# Editing an antibody Fv against a Lactococcus helix-turn-helix protein

The target is a helix-turn-helix type 11 domain-containing protein from Lactococcus.

Target sequence: MEREWYKDLRTKEELGEFLKVSDSTITRHIDEMKKSAKFSEYIHEYSKKILRIEFLGYCQFLEEKESKRKKML

Starting Fv, numbered sequentially along each chain (H: marks heavy, L: light, and target residues have no prefix): VH: QVQLVQSGAEVKKPGSSVKVSCEASGVTSNLYLLSWVRQAPGQGLEWMGGILMIRRATNYAQKFQGRVTITADGLTSTVYMELSRLRSEDTAVYFCARALLLYDDSDDDRFIWGQGTMVTVSA VL: DIQMTQSPSSLSASVGDRVTITCRASQSISSSLNWYQQKPGKAPSLLIFSASNLKSGVPSRFSGSGSGTDFTLTISSLQPEDFATYYCQQNYSLPLTFGQGTKVEIK

Folding the sequences together gives this model.
Amino acid sequence: MEREWYKDLRTKEELGEFLKVSDSTITRHIDEMKKSAKFSEYIHEYSKKILRIEFLGYCQFLEEKESKRKKML
Amino acid sequence: QVQLVQSGAEVKKPGSSVKVSCEASGVTSNLYLLSWVRQAPGQGLEWMGGILMIRRATNYAQKFQGRVTITADGLTSTVYMELSRLRSEDTAVYFCARALLLYDDSDDDRFIWGQGTMVTVSA
Amino acid sequence: DIQMTQSPSSLSASVGDRVTITCRASQSISSSLNWYQQKPGKAPSLLIFSASNLKSGVPSRFSGSGSGTDFTLTISSLQPEDFATYYCQQNYSLPLTFGQGTKVEIK
């Protein structure tokens, strides 16, 4: 099992600080990811108060959103 | 075939700044870290910092915090490293290096290096 | 920060010798370790990634082993073109860090 710095689980706060994404935006993105067949596996909800997100999974989500915006232009 | 091509050698005076560029060709994804690594004459490799192309998120080694700035131009896939308040000890070859975050078994270019840029700091 | 310590700092060996270079991390890095070869005046080039995976095109005389804190690069039969400096580098956490290097000289 490989473990690199980009493969760990992060809190919402940690993602926002690292990637410069607002709390409201990350909350919306997590809701979108939960509803996605492709991205829901990267969201780990252990309880109502304990949420962890796979760093690489969120990065892939962001790249897909960027790609979709380019195609619509 | 992905290549990293860096700007040419520079000679600088102490107290000035230098800005080195690294242009990536053949890039199709932003899921990579572009790092800057320097090597003083006869010395080892020293990681200075990197930029994750998603959101242009930067991370700097403590030694360089406050003196190094890494930026990217999304239109040209070019990354820049600027080092300020140069001293003679900053004389080194500066390399850019790209590491893919997402890859499969067929990706031979997951870790690649630019050719290096010699920066000489002298009075 | 994770410190990477290579041993030896330099060595001299004859063509055909078996060469072993070690790298020790100050804390566990799992298998997140790369080995690079650097020839004078050139950029480093990847030999081994994830401790033991040989990069495509690298001669099979090169091998890597280890996990946790102790790692080894082995050249089973040293060739004249293996004159170079070798570096380990951990890819487990930022900041990324390198060993100090091992210079291999052919005699």

All structures and outcomes here were computed, and none was measured by experiment.

## Design 1: H:L52I

The H:L52I variant was predicted to bind less tightly than the baseline, the starting Fv. In CDR-H2, H:L52 had rested against F55 on a target helix. Isoleucine is just as hydrophobic but branches nearer the backbone, so shape may have mattered. The variant had no reliable pose to confirm this, and the edit was dropped.

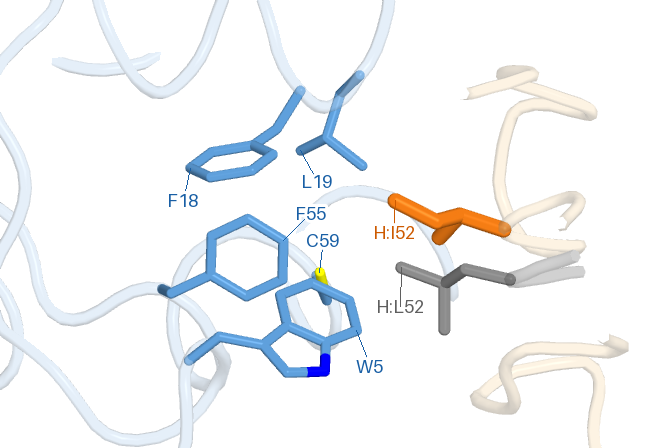
H:L52I near W5, F18, L19, F55 and C59, with the old side chain gray, the new one orange and target residues blue. Here and below, any dashes link polar atoms that lie close in one sampled model; the discussion ignores those that don't recur across predictions.

## Design 2: H:L31T + H:L101I + H:S106I + H:F111Y

The computed outcome of these edits was a loss of binding. In CDR-H1, H:L31 had packed against C59, Q60 and E63, whereas threonine offered only a hydrogen bond to E63. In CDR-H3, H:I101 kept leucine's contacts with W5 and Y6 but lost L56. H:106 made no lasting contact either way, and H:Y111 merely grazed Y6. Reduced packing was a plausible cause, though no single edit could be blamed. None was kept.

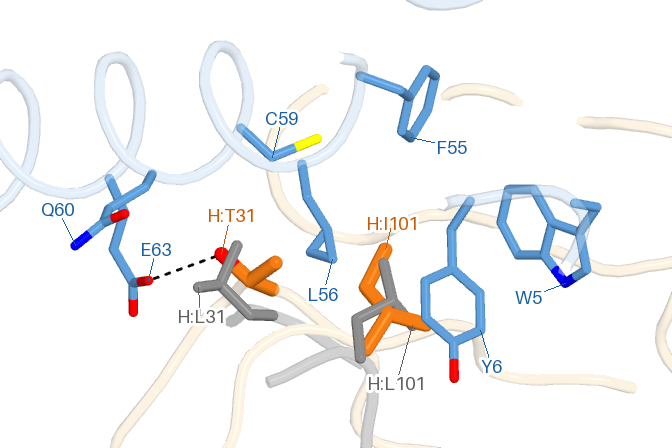
H:L101I and H:L31T with W5, Y6, F55, L56, C59, Q60 and E63.

## Design 3: H:L31Y

When H:L31Y was introduced, predicted binding weakened sharply. Leucine had fitted against the helix at C59, Q60 and E63, where a rigid phenol ring may have been hard to accommodate. No dependable pose emerged, and the leucine stayed.

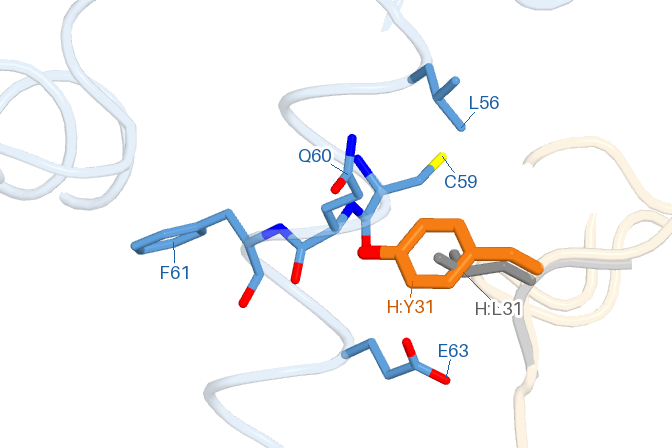
H:L31Y overlaid on the baseline pose, near C59, Q60 and E63.

## Design 4: L:Y92P

The L:Y92P variant was expected to bind far less tightly than the baseline. In CDR-L3, L:Y92 had leaned on R3 and formed a backbone-to-backbone hydrogen bond with W5. Proline lacks an amide hydrogen and constrains the loop, either of which could have upset that pairing. The variant could not be placed with confidence and was discarded.

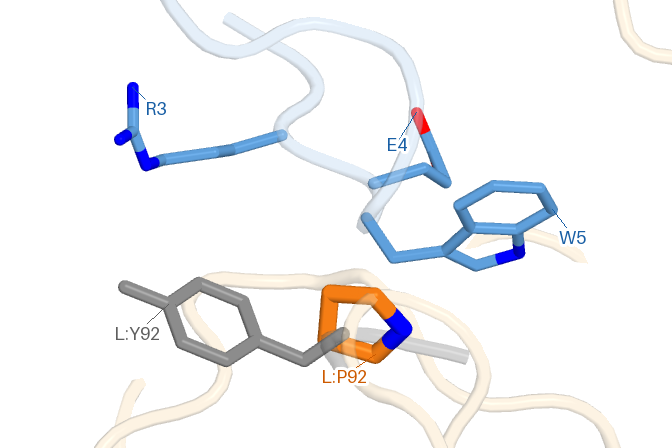
L:Y92P overlaid on the baseline pose, beside R3, E4 and W5.

## Design 5: H:S29A + H:L101F + L:S32D

The predicted outcome of this combination was a large loss of binding. H:S29 had hydrogen-bonded to E63, which an alanine side chain cannot do. H:L101 had nestled against W5, Y6 and L56, where phenylalanine would need more room. L:S32, in CDR-L1, had bonded to the backbone of R3, and aspartate would put negative charge near E2 and E4. Without a trustworthy pose these remained possibilities, and the baseline stood.

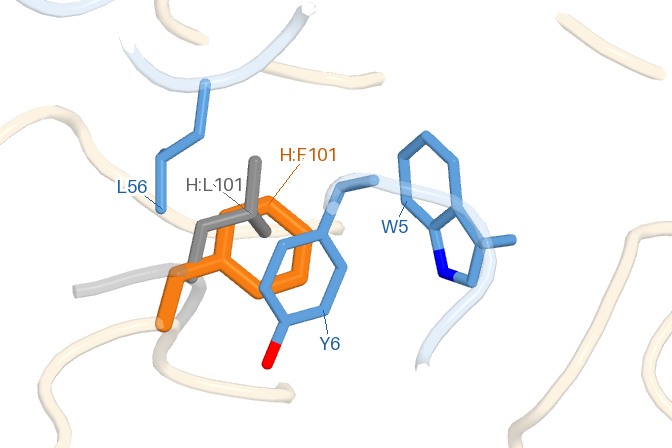
H:L101F overlaid on the baseline pose, with W5, Y6 and L56.

## Design 6: H:T58A + H:L102N + L:Y92R

When these edits were introduced, predicted binding improved. The pose shifted, and L:R92 traded tyrosine's contacts with R3 and W5 for salt bridges to D8 and E14. It also hydrogen-bonded to the L9 backbone and, through its own backbone, to R10, against which it packed despite their like charges. H:A58 gained a backbone hydrogen bond to K20, while H:N102 touched Q60 as leucine had.

Elsewhere, H:L52 moved from F55 to F18 and L19, H:L101 picked up F55, H:L33 left W5, and H:N30 lost its bond to E63. Arginine's charge seemed well suited to the acidic residues, but the gain belonged to the edits as a group. This design became the baseline.

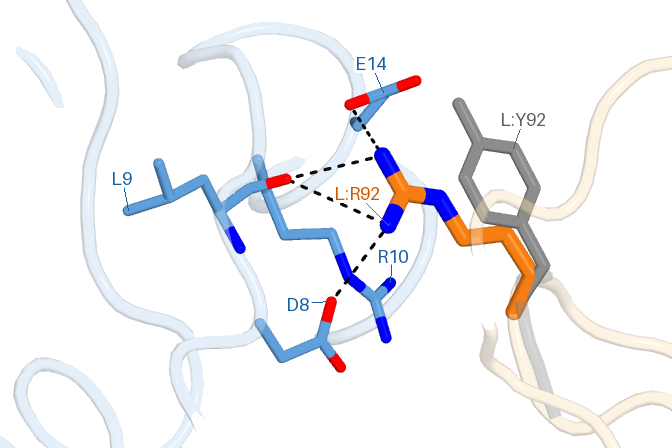
L:Y92R with D8, L9, R10 and E14, the old binder overlaid on the new pose.

## Design 7: H:L31F

The H:L31F variant was predicted to bind much less tightly than the baseline. Phenylalanine held on to C59 and E63 but exchanged Q60 for L62. Nearby, H:I54 left L62 and E63 for E66, and H:R55 lost its bond to the L19 backbone, although H:A57 gained contact with K20. The ring appeared to displace its CDR-H2 neighbours, and the edit was dropped.

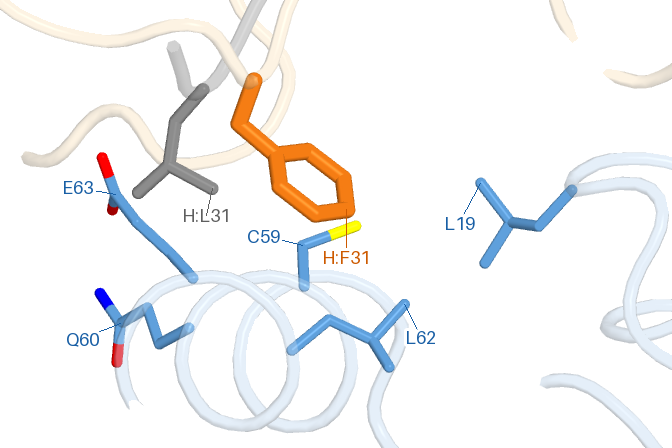
H:L31F among L19, C59, Q60, L62 and E63.

## Design 8: H:S29V + L:N91F + L:R92N

The modelled outcome of these edits was a steep loss of binding, with no reliable pose. H:S29 had only brushed E63, and L:N91 had only brushed R10 and F18, but both were replaced by bulkier, nonpolar residues. Neutral L:N92 could not reproduce arginine's salt bridges to D8 and E14. Any of these might have contributed, and none was carried forward.

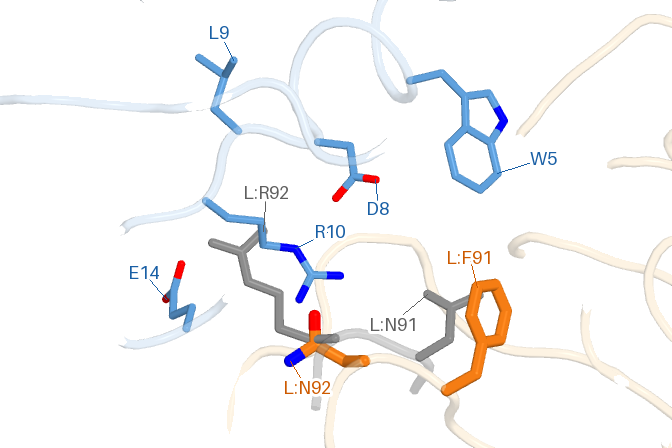
L:R92N and L:N91F near W5, D8, L9, R10 and E14.

## Design 9: H:I54K + H:R55W + H:Y103R + L:R92E

When this set was introduced, predicted binding fell heavily. H:I54 had packed against L62 and E63, and H:R55 had bonded to the backbones of L19 and K20. H:Y103 had lain against R3, Y42 and L56, with hydrogen bonds to E54 and Q60. The edits put charges at hydrophobic contacts, added a bulky indole, and reversed the charge facing D8 and E14. No convincing pose was found to separate these effects, and the set was discarded.

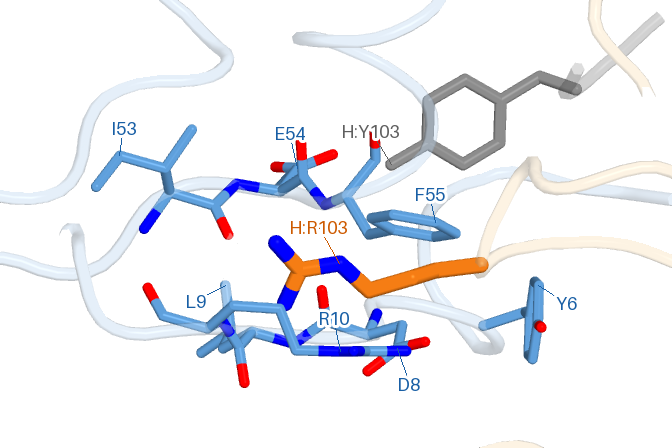
H:Y103R overlaid on the baseline pose, with Y6, D8, R10, E54 and F55.

## Design 10: H:L31Q

The H:L31Q variant was expected to bind far more weakly than the baseline. Glutamine is flexible and polar, and its pose was too uncertain to interpret. Together with the aromatic variants, this suggested that the surface at C59, Q60 and E63 suited both leucine's compact shape and its nonpolar character. H:L31 stayed.

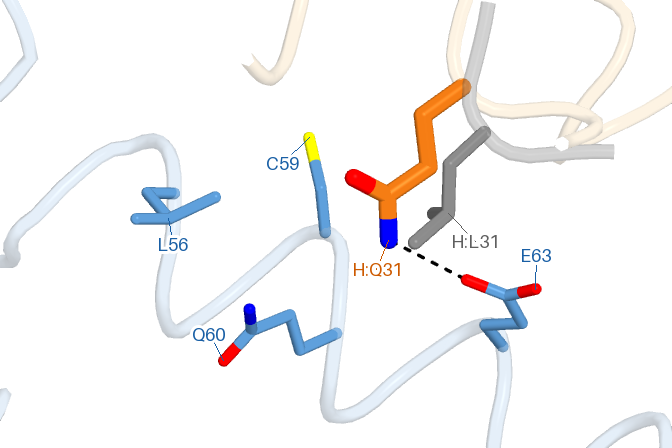
H:L31Q beside L56, C59, Q60 and E63.

## Design 11: H:L101F

The computed outcome of H:L101F alone was a large loss of binding. The ring kept leucine's contacts with F55 and C59 and added F18, while H:A57 reached K20. However, H:Y103 lost its packing against R3 and its backbone hydrogen bond to Q60. Extra bulk may have unsettled the rest of CDR-H3, so a new contact came at a neighbour's expense. The edit was dropped.

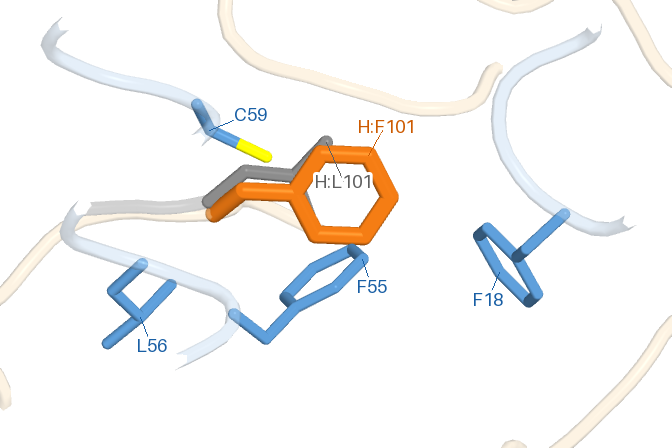
H:L101F with F18, F55, L56 and C59.

## Design 12: L:F49Y

When L:F49Y was introduced, predicted binding weakened greatly. This framework phenylalanine had packed against M1 and W5, whereas tyrosine held no stable contact. H:L31 also lost Q60, and H:Y103 lost R3 and Y42, with only H:A57 gaining K20. The added hydroxyl may have fitted poorly in a nonpolar spot, and the phenylalanine was retained.

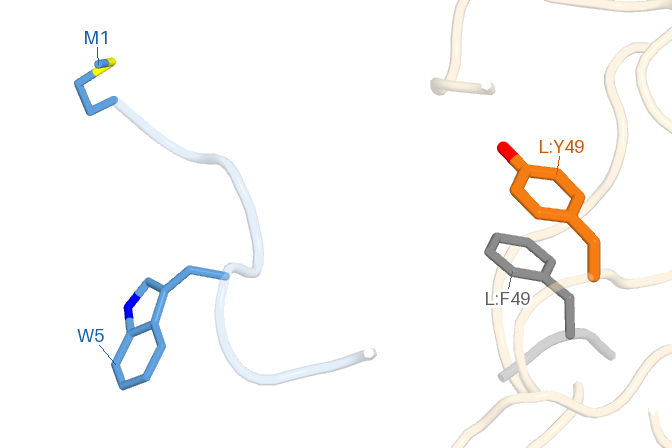
L:F49Y next to M1 and W5.

## Design 13: L:R92F

The L:R92F variant was predicted to bind less tightly than the baseline. Phenylalanine kept the backbone bond to R10 and packed against R10 and E14, but the salt bridges and the bond to L9 vanished. In the shifted pose, H:N102 gained contacts with C59 and E63, and L:S30 bonded to the K7 backbone, while H:L31 lost Q60, H:L52 lost F18 and H:I54 lost L62. This isolated edit supported the value of arginine, probably for its charge, and L:R92 stayed.

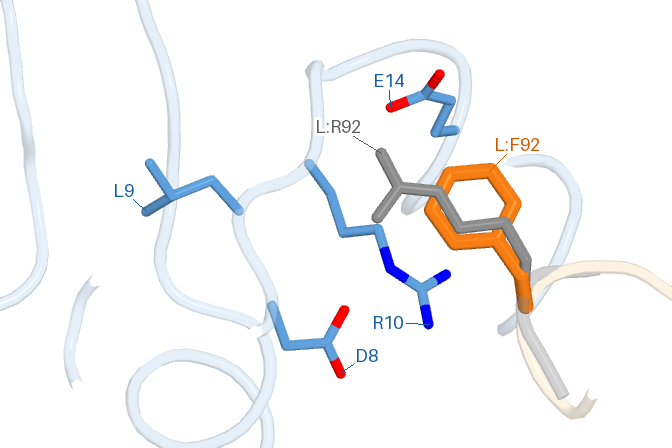
L:R92F with D8, L9, R10 and E14.

## Design 14: L:S32T + L:F49W + L:N91L + L:R92E

The predicted outcome of these edits was a major loss of binding. L:S32 and L:N91 had made only glancing contacts around R10. Tryptophan enlarged the ring that had lain against M1 and W5, and L:E92 would be expected to repel D8 and E14. With no credible pose, the cause stayed unresolved, and the baseline was unchanged.

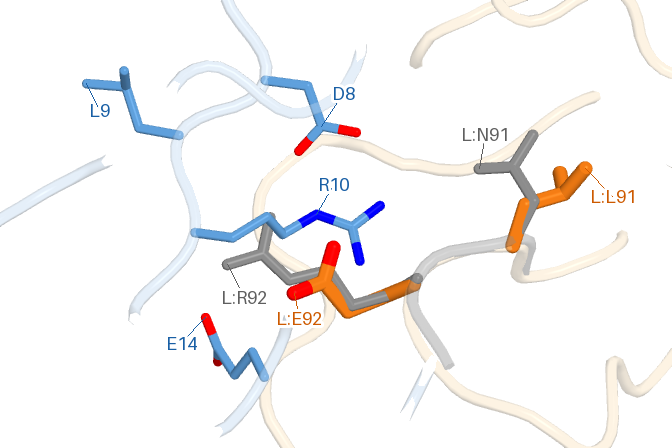
L:R92E and L:N91L overlaid on the baseline pose, near D8, L9, R10 and E14.

## Design 15: H:R55A

When H:R55A was introduced, predicted binding improved. Arginine had bonded to the backbones of L19 and K20 and touched V21, while alanine simply packed against L19. The pose shifted again: H:L33 regained W5, H:L52 returned from F18 and L19 to F55, and H:I54 gained C59, though H:A58 lost its bond to K20. Removing the long side chain may have let the hydrophobic residues settle better, outweighing the lost hydrogen bonds. This became the baseline.

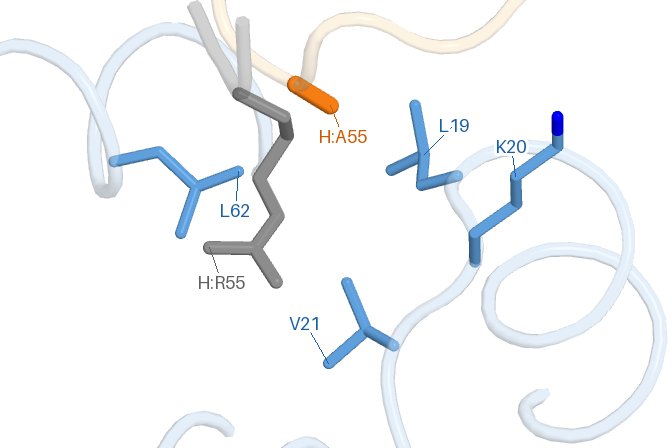
H:R55A beside L19, K20, V21 and L62.

## Design 16: H:N30S + H:I54V + L:S30G + L:S93A

This variant was expected to bind more tightly than the baseline. H:N30 had scarcely reached E63, but serine hydrogen-bonded to it through both side chain and backbone. H:V54 preserved the packing against C59, L62 and E63, and L:G30 and L:A93 still only skimmed E2 and W5, respectively. H:L101 gained W5, and L:S32 gained packing and hydrogen bonding with E4, while H:Y103 lost contact with Q60. H:S30 offered the most direct explanation, but it was never tested alone. All the edits were kept.

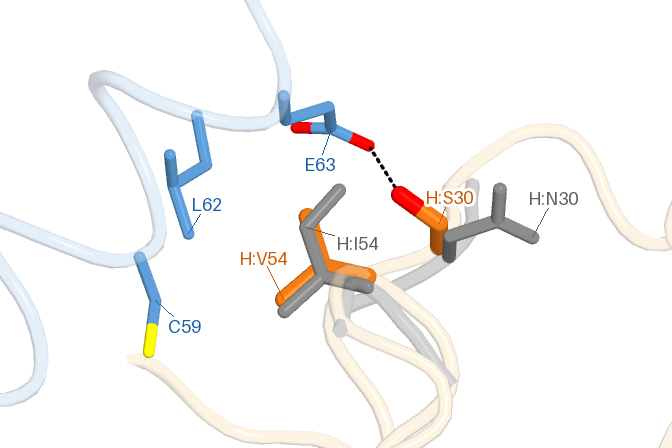
H:I54V and H:N30S with C59, L62 and E63.

## What this target wants from a binder

Design 16 was the best overall, with a confidently modelled interface and far stronger predicted binding than the start. It carried H:N30S + H:I54V + H:R55A + H:T58A + H:L102N + L:S30G + L:Y92R + L:S93A.

Final sequence: VH: QVQLVQSGAEVKKPGSSVKVSCEASGVTSSLYLLSWVRQAPGQGLEWMGGILMVARAANYAQKFQGRVTITADGLTSTVYMELSRLRSEDTAVYFCARALLNYDDSDDDRFIWGQGTMVTVSA VL: DIQMTQSPSSLSASVGDRVTITCRASQSIGSSLNWYQQKPGKAPSLLIFSASNLKSGVPSRFSGSGSGTDFTLTISSLQPEDFATYYCQQNRALPLTFGQGTKVEIK

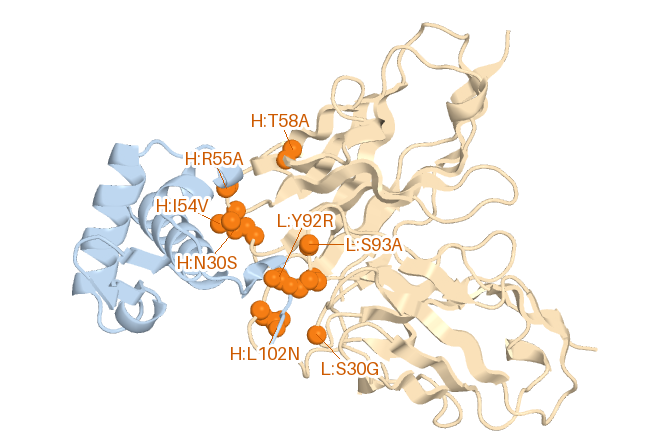
The final complex, with the target pale blue, the binder pale orange and side chains that differ from the start as orange spheres.

The predictions favored compact aliphatic side chains against the target's helices: H:L31 and H:V54 around C59 and E63, H:L52 on F55, and H:L101 on W5, Y6 and L56. H:L33 and L:L94 also covered W5, and a small alanine at H:55 suited L19. H:Y103 combined packing against Y42 and L56 with a hydrogen bond to E54.

Around that core, the predictions favored polar partners for acidic residues. H:S29 and H:S30 bonded to E63, L:S28 to E2 and L:S32 to E4. L:R92 formed a salt bridge with D8, and both it and L:N91 paired with the backbone of W5.

The single edits predicted to hurt showed what to avoid: aromatic rings or glutamine at H:31, phenylalanine at H:101, and proline or phenylalanine at L:92. Even the conservative H:L52I and L:F49Y fared poorly, suggesting that a close fit mattered more here than added bulk.